Q: The target is an anti-sigma factor antagonist from Desulfovibrio, with this sequence: MMSTRQIWKAEQQGSAIALSGEIDYTVTTQVRSYLLEQAGQGTGAMSLHLGELEYLDSSGLAVLIELRRVLMQAGRSLTVTAVSAQVRKIFNLTQVGQLFGV

The starting binder is a nanobody, numbered sequentially along its chain: QVQLQESGGGLVQAGGSLRLSCAASGSNVRHALMGWYRQAPGKQREFVAISIDDVTLYAGSVKGRFTISRDNAKNTVYLQMNSLEPEDTAVYYCNVILGSGNYWGQGTQVTVSA

Predicted complex (target, then binder):
């Protein structure tokens, strides 16, 4: 499968990883691989900043739930430090936002 | 648009089992978040289980007793409920979140007698 233009970005912001753009099912494999690789390179709590993430659908939410589970199995935690309005909406609809401290 | 039809509810004795089904139509839900929520009389609707791709999550009160699964070929999600207790008595609702859409079924009654 040929890559299309990337619609999401990740960058280090201090000790946190900031995600921006749009995360939907078309890119979740890439996002999953990136986040799990970053988790494997660190120890302790992992922080995500989602304030600039303009769109997150159910597939993207699944990646976050999986990342949290993987970290917890290693005795670590996942914290979401900020969310956009759209991301807050999906967390409220699913009632799982408290898993991430939001 | 997605339409949801739950089935499989009913009356069962404590310790028994039920399997709920939720068939989706109108769109393919392969990549949707599908879940089960329940509402007992006089209480708020509460989270029971969700499934998205290969990921599952359960409420603590049902973990180990309930299993969510899906059959993408039938566009259907299931909730296998084992070791049922009277406290599991509620209307159970299927939920699908697909893209920005949020869809609910009509609910199916589960009643667990002592």
């Amino acid at each position: 499968m040929m890559s299309t233009r990337q619609i999401w970005k990740a960058e280090q912001q201090g000790s946190a990883i900031a995600l921006s753009g749009e995360i939907d099912y078309t890119v979740t494999t890439q996002v999953r691989s990136y986040l799990l690789e970053q988790a494997g390179q660190g120890t302790g709590a992992m922080s995500l900043h989602l304030g600039e993430l303009e769109y997150l659908d159910s597939s993207g939410l699944a990646v976050l739930i999986e990342l949290r589970r993987v970290l917890m199995q290693a005795g670590r935690s996942l914290t979401v430090t900020a969310v956009s309005a759209q991301v807050r909406k999906i967390f409220n609809l699913t009632q799982v936002g408290q898993l991430f401290g939001v | 648009q997605v339409q949801l039809q739950e089935s499989g509810g009913g009356l069962v004795q404590a310790g028994g089992s039920l399997r709920l089904s939720c068939a989706a139509s109108g769109s393919n839900v392969r990549h949707a978040l599908m879940g089960w929520y329940r509402q007992a009389p006089g209480k708020q609707r509460e989270f029971v289980a969700i499934s998205i791709d290969d990921v599952t999550l359960y409420a603590g009160s049902v973990k180990g007793r309930f299993t969510i699964s899906r059959d993408n070929a039938k566009n259907t999600v299931y909730l296998q409920m084992n070791s049922l207790e009277p406290e599991d008595t509620a209307v159970y609702y299927c939920n699908v979140i697909l893209g920005s859409g949020n869809y609910w079924g009509q609910g199916t009654q589960v009643t667990v007698s002592a």

Where do they meet?

A: On a largely helical face that includes the target's Ser58, Ala62, Ile65, Leu93, Thr94 and Leu99. All structures and binding effects here are computed, not measured. Each step is compared with the reference, the best design so far.

Q: Is I52E/V55I likely to make the binder stickier?

A: No, likely less sticky, with no reliable pose. In CDR2, Ile52 lay against the target's Ser58 and Ala62, and Val55 against its Ile65 and Glu66. Burying a charge could be costly, though neither replacement is isolated.

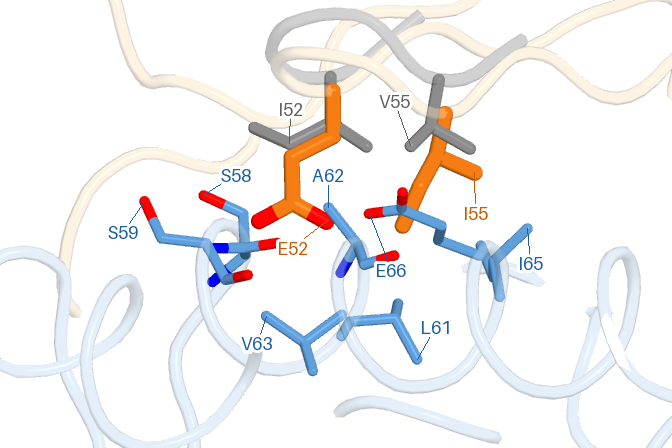
I52E/V55I overlaid on the earlier pose near target Ser58, Ala62, Ile65 and Glu66, with old side chains gray, new ones orange and target residues blue. In every panel, a dashed line is a polar contact in that particular model; some don't hold up in repeat predictions, and the text doesn't count them.

Q: N102A would impair recognition of the target. True?

A: Not true; predicted recognition improves, making this the reference. CDR3's Ala102 touches the target's Leu93 as asparagine did, and a small nonpolar group may suit that leucine better. The binder's Ile52, Asp53 and Ile97 also gain contacts with target Leu61, Ser59 and Leu93, respectively.

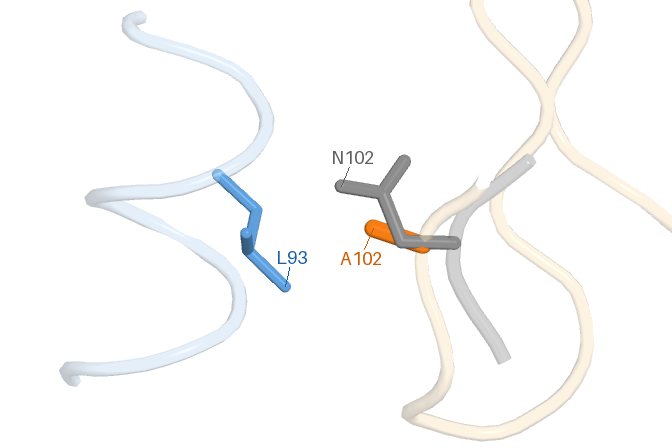
N102A beside target Leu93.

Q: Does S100G/A102L strengthen or weaken the complex?

A: It weakens the modelled complex greatly, leaving no trustworthy pose. CDR3's Ser100 only grazed the target's Tyr55 and Leu93. Glycine may loosen the loop, or leucine may crowd Leu93.

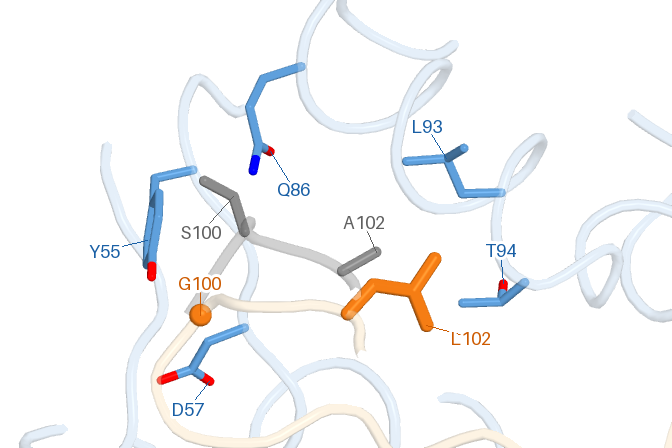
S100G/A102L near target Tyr55 and Leu93.

Q: Does the D53A variant bind more tightly than the reference?

A: No; predicted binding is weaker. CDR2 loses Asp53's hydrogen bond to the target's Ser59, and binder residues 33, 52 and 55 each lose a packing contact.

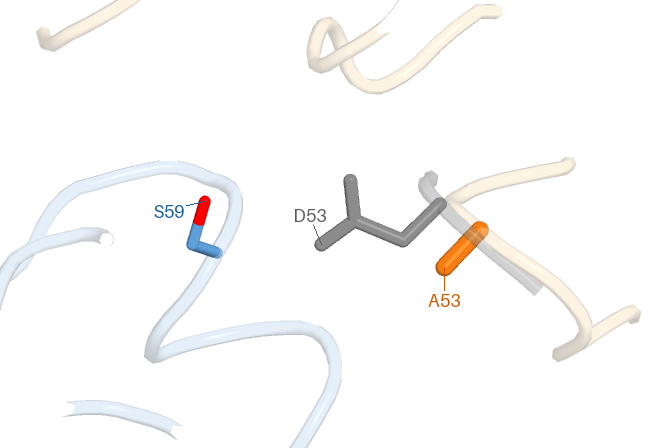
D53A beside target Ser59.

Q: What is the expected affinity change for L33Y?

A: A predicted decrease. In CDR1, tyrosine keeps Leu33's contact with target Thr94 and reaches Leu61, but the backbone hydrogen bond to target Ser58 disappears. The ring may displace the loop.

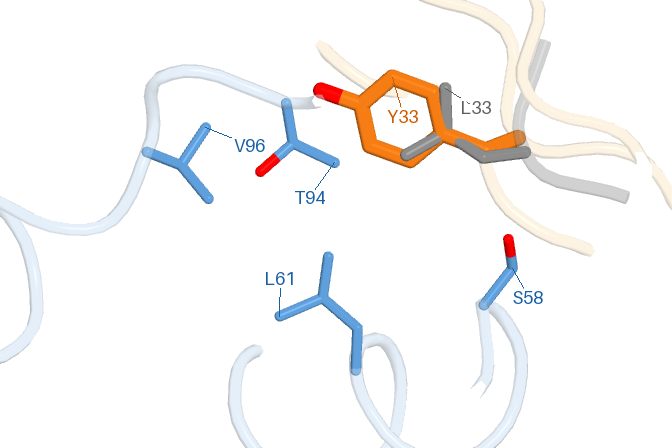
L33Y among target Ser58, Leu61 and Thr94.

Q: Is L33F/D53F likely to make the binder stickier?

A: No, likely less sticky. The binder's Phe33 meets target Leu61 and Thr94, and its Phe53 meets Ala62, but the hydrogen bonds to target Ser58 and Ser59 vanish, along with some CDR2 packing.

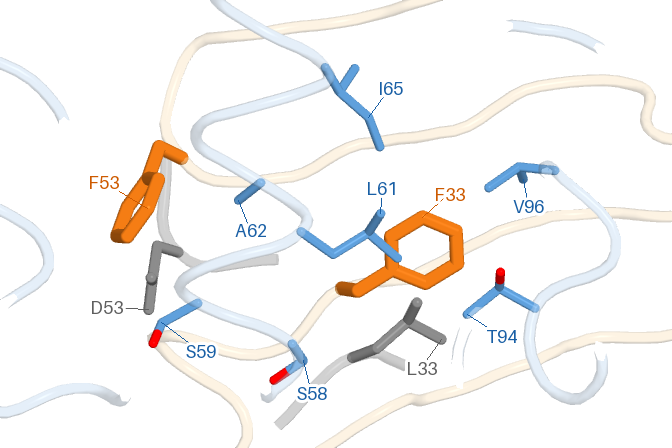
L33F/D53F near target Ser58, Ser59, Leu61, Ala62 and Thr94.

Q: S100V/A102T would impair recognition. True?

A: True; predicted recognition suffers badly, and the pose becomes uncertain. Both replacements put branched side chains near the target's Leu93, where serine and alanine took little room. Either could be responsible.

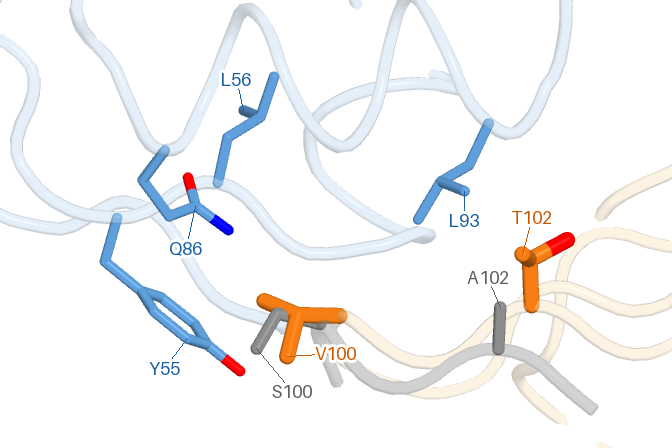
S100V/A102T near target Tyr55 and Leu93.

Q: Does L57K/I97V strengthen or weaken the complex?

A: It weakens it sharply in the prediction, with no dependable pose. The binder's Leu57 covered target Ile65 and Leu99, while its Ile97 touched Leu93 and Thr94. Adding charge to one patch and trimming the other plausibly spoils hydrophobic packing.

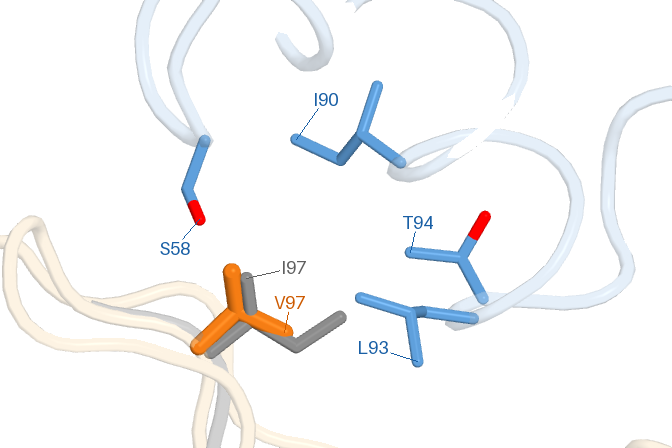
I97V overlaid on the earlier pose near target Ser58, Leu93 and Thr94.

Q: Does D53G/L98N bind more tightly than the reference?

A: No, predicted binding is essentially unchanged, and the reference stays. Binder position 98 has no stable contact either way. The hydrogen bond to target Ser59 goes, so it seems dispensable, and its loss may not explain D53A.

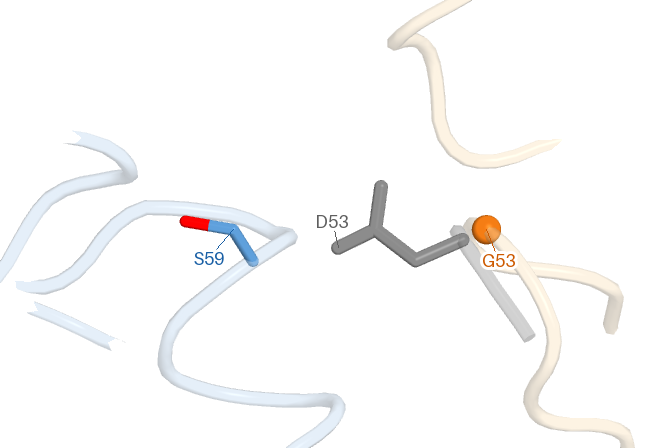
D53G beside target Ser59.

Q: What affinity change is expected for D53E/V55I?

A: A predicted decrease. The binder's Glu53 misses target Ser59, and its Ile55 shifts from Ala62 and Ile65 to Glu66. Binder Ile52 and Leu33 lose packing too, which new CDR3 contacts with target Ser58 apparently cannot offset.

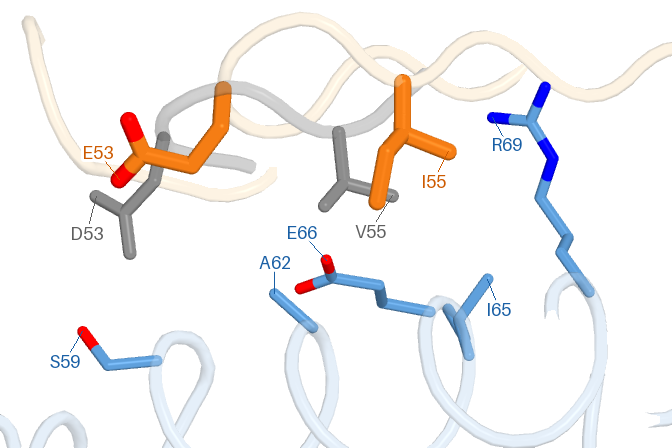
D53E/V55I near target Ser59, Ala62, Ile65 and Glu66.

Q: Is L33N likely to make the binder stickier?

A: No, likely less sticky. Asparagine only brushes the target's Ser58, Leu61 and Thr94, losing leucine's packing and backbone hydrogen bond. It is probably too polar for this spot.

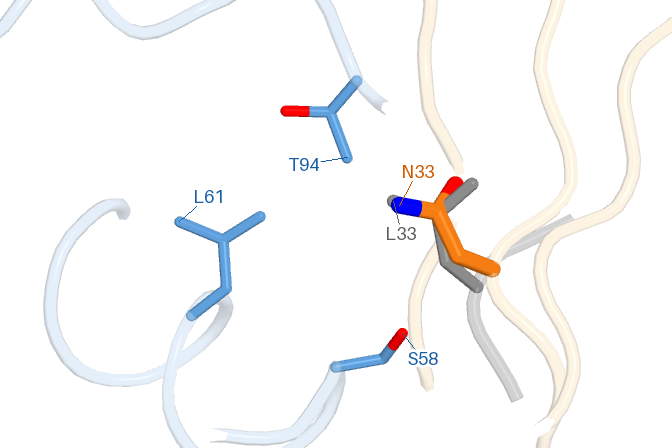
L33N among target Ser58, Leu61 and Thr94.

Q: A32S/A102T would impair recognition. True?

A: True; predicted recognition is severely impaired, with no settled pose. CDR1's Ala32 hardly touched the target's Ser58. Suspicion falls on Thr102 beside target Leu93, since it recurs in two large losses, though never alone.

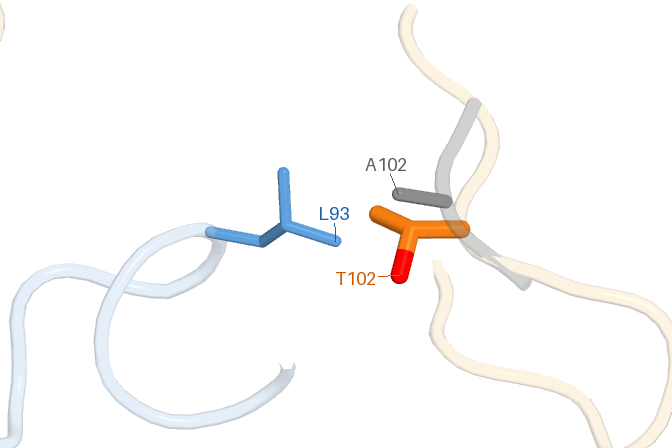
A102T beside target Leu93.

Q: Does H31R/L57K strengthen or weaken the complex?

A: It weakens the computed complex greatly, and no pose is convincing. CDR1's His31 rested on the target's Tyr25. Lysine again replaces the leucine covering target Ile65 and Leu99, a plausible cause, although arginine may contribute.

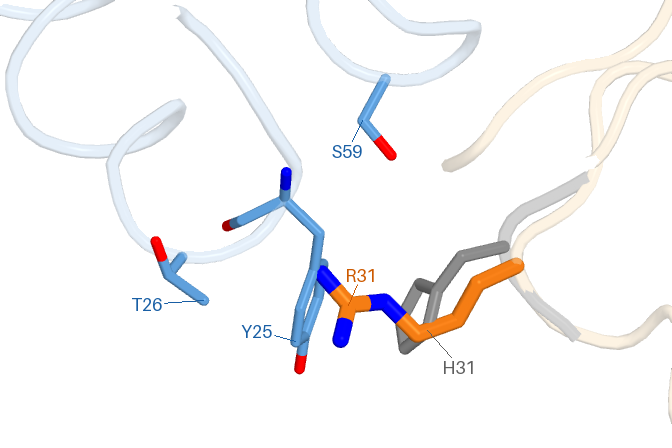
H31R overlaid on the earlier pose near target Tyr25, Thr26 and Ser59.

Q: Does I50F bind more tightly than the reference?

A: No; predicted binding is weaker. In CDR2, phenylalanine presses on the target's Ile65 and Val96, which isoleucine only skimmed. However, the binder's Leu33, Ile52 and Asp53 lose contacts, as if the ring wedges the surfaces apart.

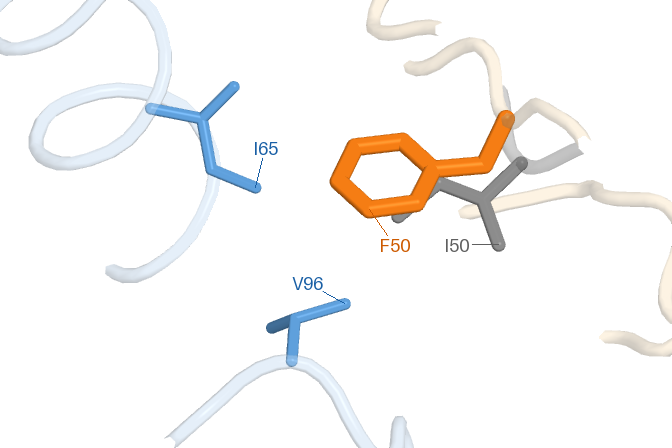
I50F beside target Ile65 and Val96.

Q: What is the expected affinity change for L33K?

A: A large predicted decrease, without a credible pose. Lysine would bring a charge to where leucine met the target's Ser58 and Thr94. Leucine's nonpolar character and moderate size both seem to matter.

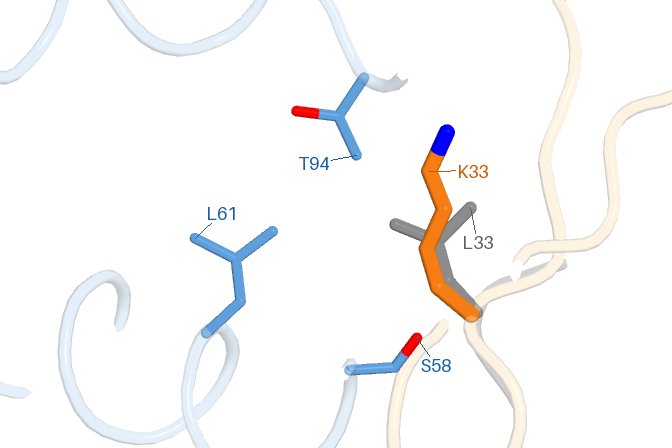
L33K overlaid on the earlier pose near target Ser58, Leu61 and Thr94.

Q: Is Y58D likely to make the binder stickier?

A: Yes, likely stickier, and it becomes the reference. Neither residue at this CDR2 position holds a target contact. The framework's Phe47 gains packing on target Val96, but weaker variants show that too, so contacts leave the gain unexplained.

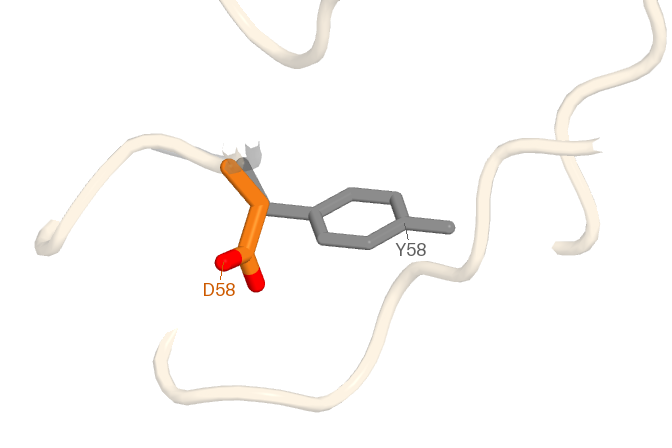
Y58D, with no target residue close enough to draw.

Q: V55I/L57Y would impair recognition. True?

A: True; predicted recognition drops steeply, and the pose is unresolved. The binder's Val55 sat against target Ala62 and Ile65, and its Leu57 against Ile65, Val96 and Leu99. Enlarging both may overfill this patch.

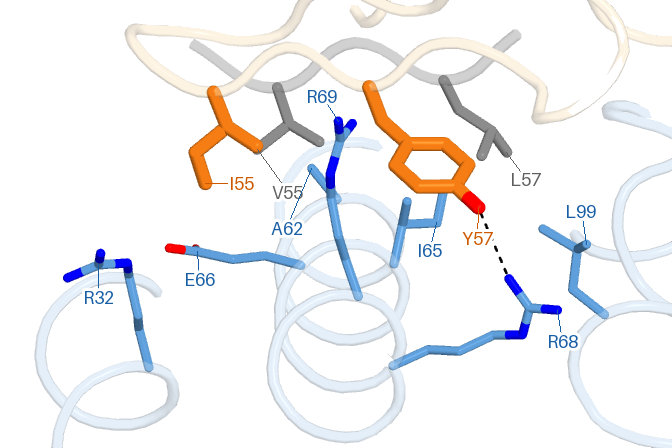
V55I/L57Y near target Ala62, Ile65, Arg68 and Leu99.

Q: Does I52V/L98K strengthen or weaken the complex?

A: It strengthens the modelled complex and becomes the reference. The binder's Val52 keeps target Ser58 and Ala62 but releases Leu61, while its Leu33 gains a backbone hydrogen bond to Ser58. Binder Lys98 makes no lasting contact. The smaller valine may ease the fit, but credit cannot be assigned.

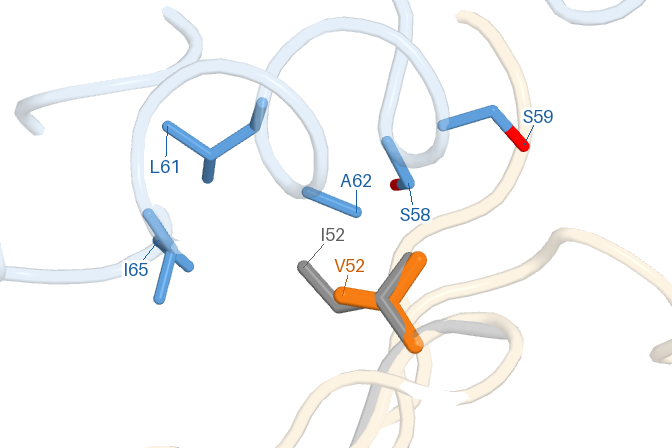
I52V near target Ser58, Leu61 and Ala62.

Q: Does V55N/S100V bind more tightly than the reference?

A: Yes, it is predicted to bind more tightly and is carried forward. The binder's Asn55 trades target Ala62 and Ile65 for Glu66 and Arg69, hydrogen bonding to the arginine. Its Val100 settles against target Tyr55 and Asp57, where serine only grazed Lys89 and Leu93. Either could outweigh the contacts lost with target Tyr25 and Ser58. Valine's tolerance here adds to the suspicion of Thr102.

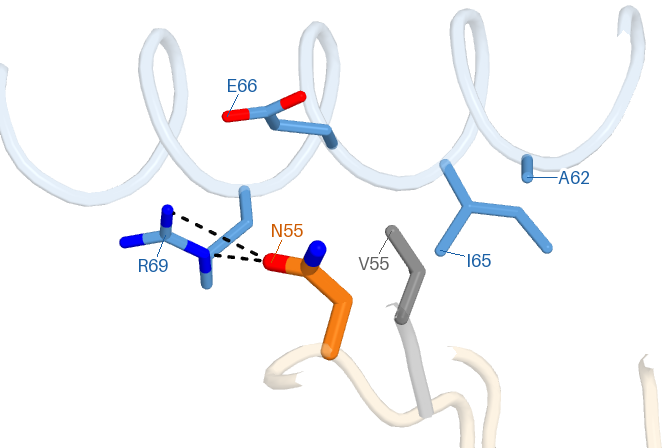
V55N near target Ala62, Ile65, Glu66 and Arg69.

Q: Which design is best overall?

A: The one carrying I52V/V55N/Y58D/L98K/S100V/N102A, predicted to bind far better than the start, with a confidently modelled interface: QVQLQESGGGLVQAGGSLRLSCAASGSNVRHALMGWYRQAPGKQREFVAISVDDNTLDAGSVKGRFTISRDNAKNTVYLQMNSLEPEDTAVYYCNVIKGVGAYWGQGTQVTVSA

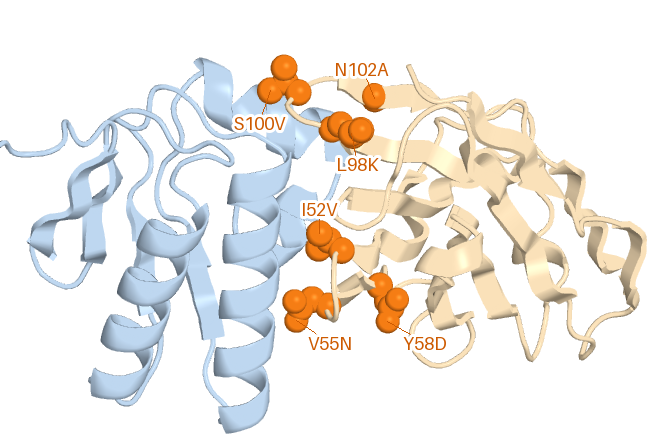
The final complex, target pale blue and binder pale orange, with side chains that differ from the start as orange spheres.

Q: What does this target want from a binder?

A: The predictions favor modest nonpolar side chains at the center: binder Leu33 against target Ser58 and Leu61, Val52 against Ala62 and Ile65, Leu57 against Ile65, Val96 and Leu99, and Ile97 and a small Ala102 against Leu93.

Around that center, the favored design places its Asn55 by the target's charged Glu66 and Arg69, and its Val100 on target Tyr55. Framework residues Tyr37, Arg45 and Phe47 hydrogen bond to the target's Thr94 and Gln95, and the binder's Gly99 backbone bonds to target Ser58. Aspartate is preferred to tyrosine at binder position 58, for unclear reasons.

The predictions disfavor rings at binder positions 33 and 50, asparagine or lysine at 33, and alanine at 53. On evidence from paired replacements only, they also argue against glutamate at 52, isoleucine at 55, lysine or tyrosine at 57, and anything larger than alanine at 102.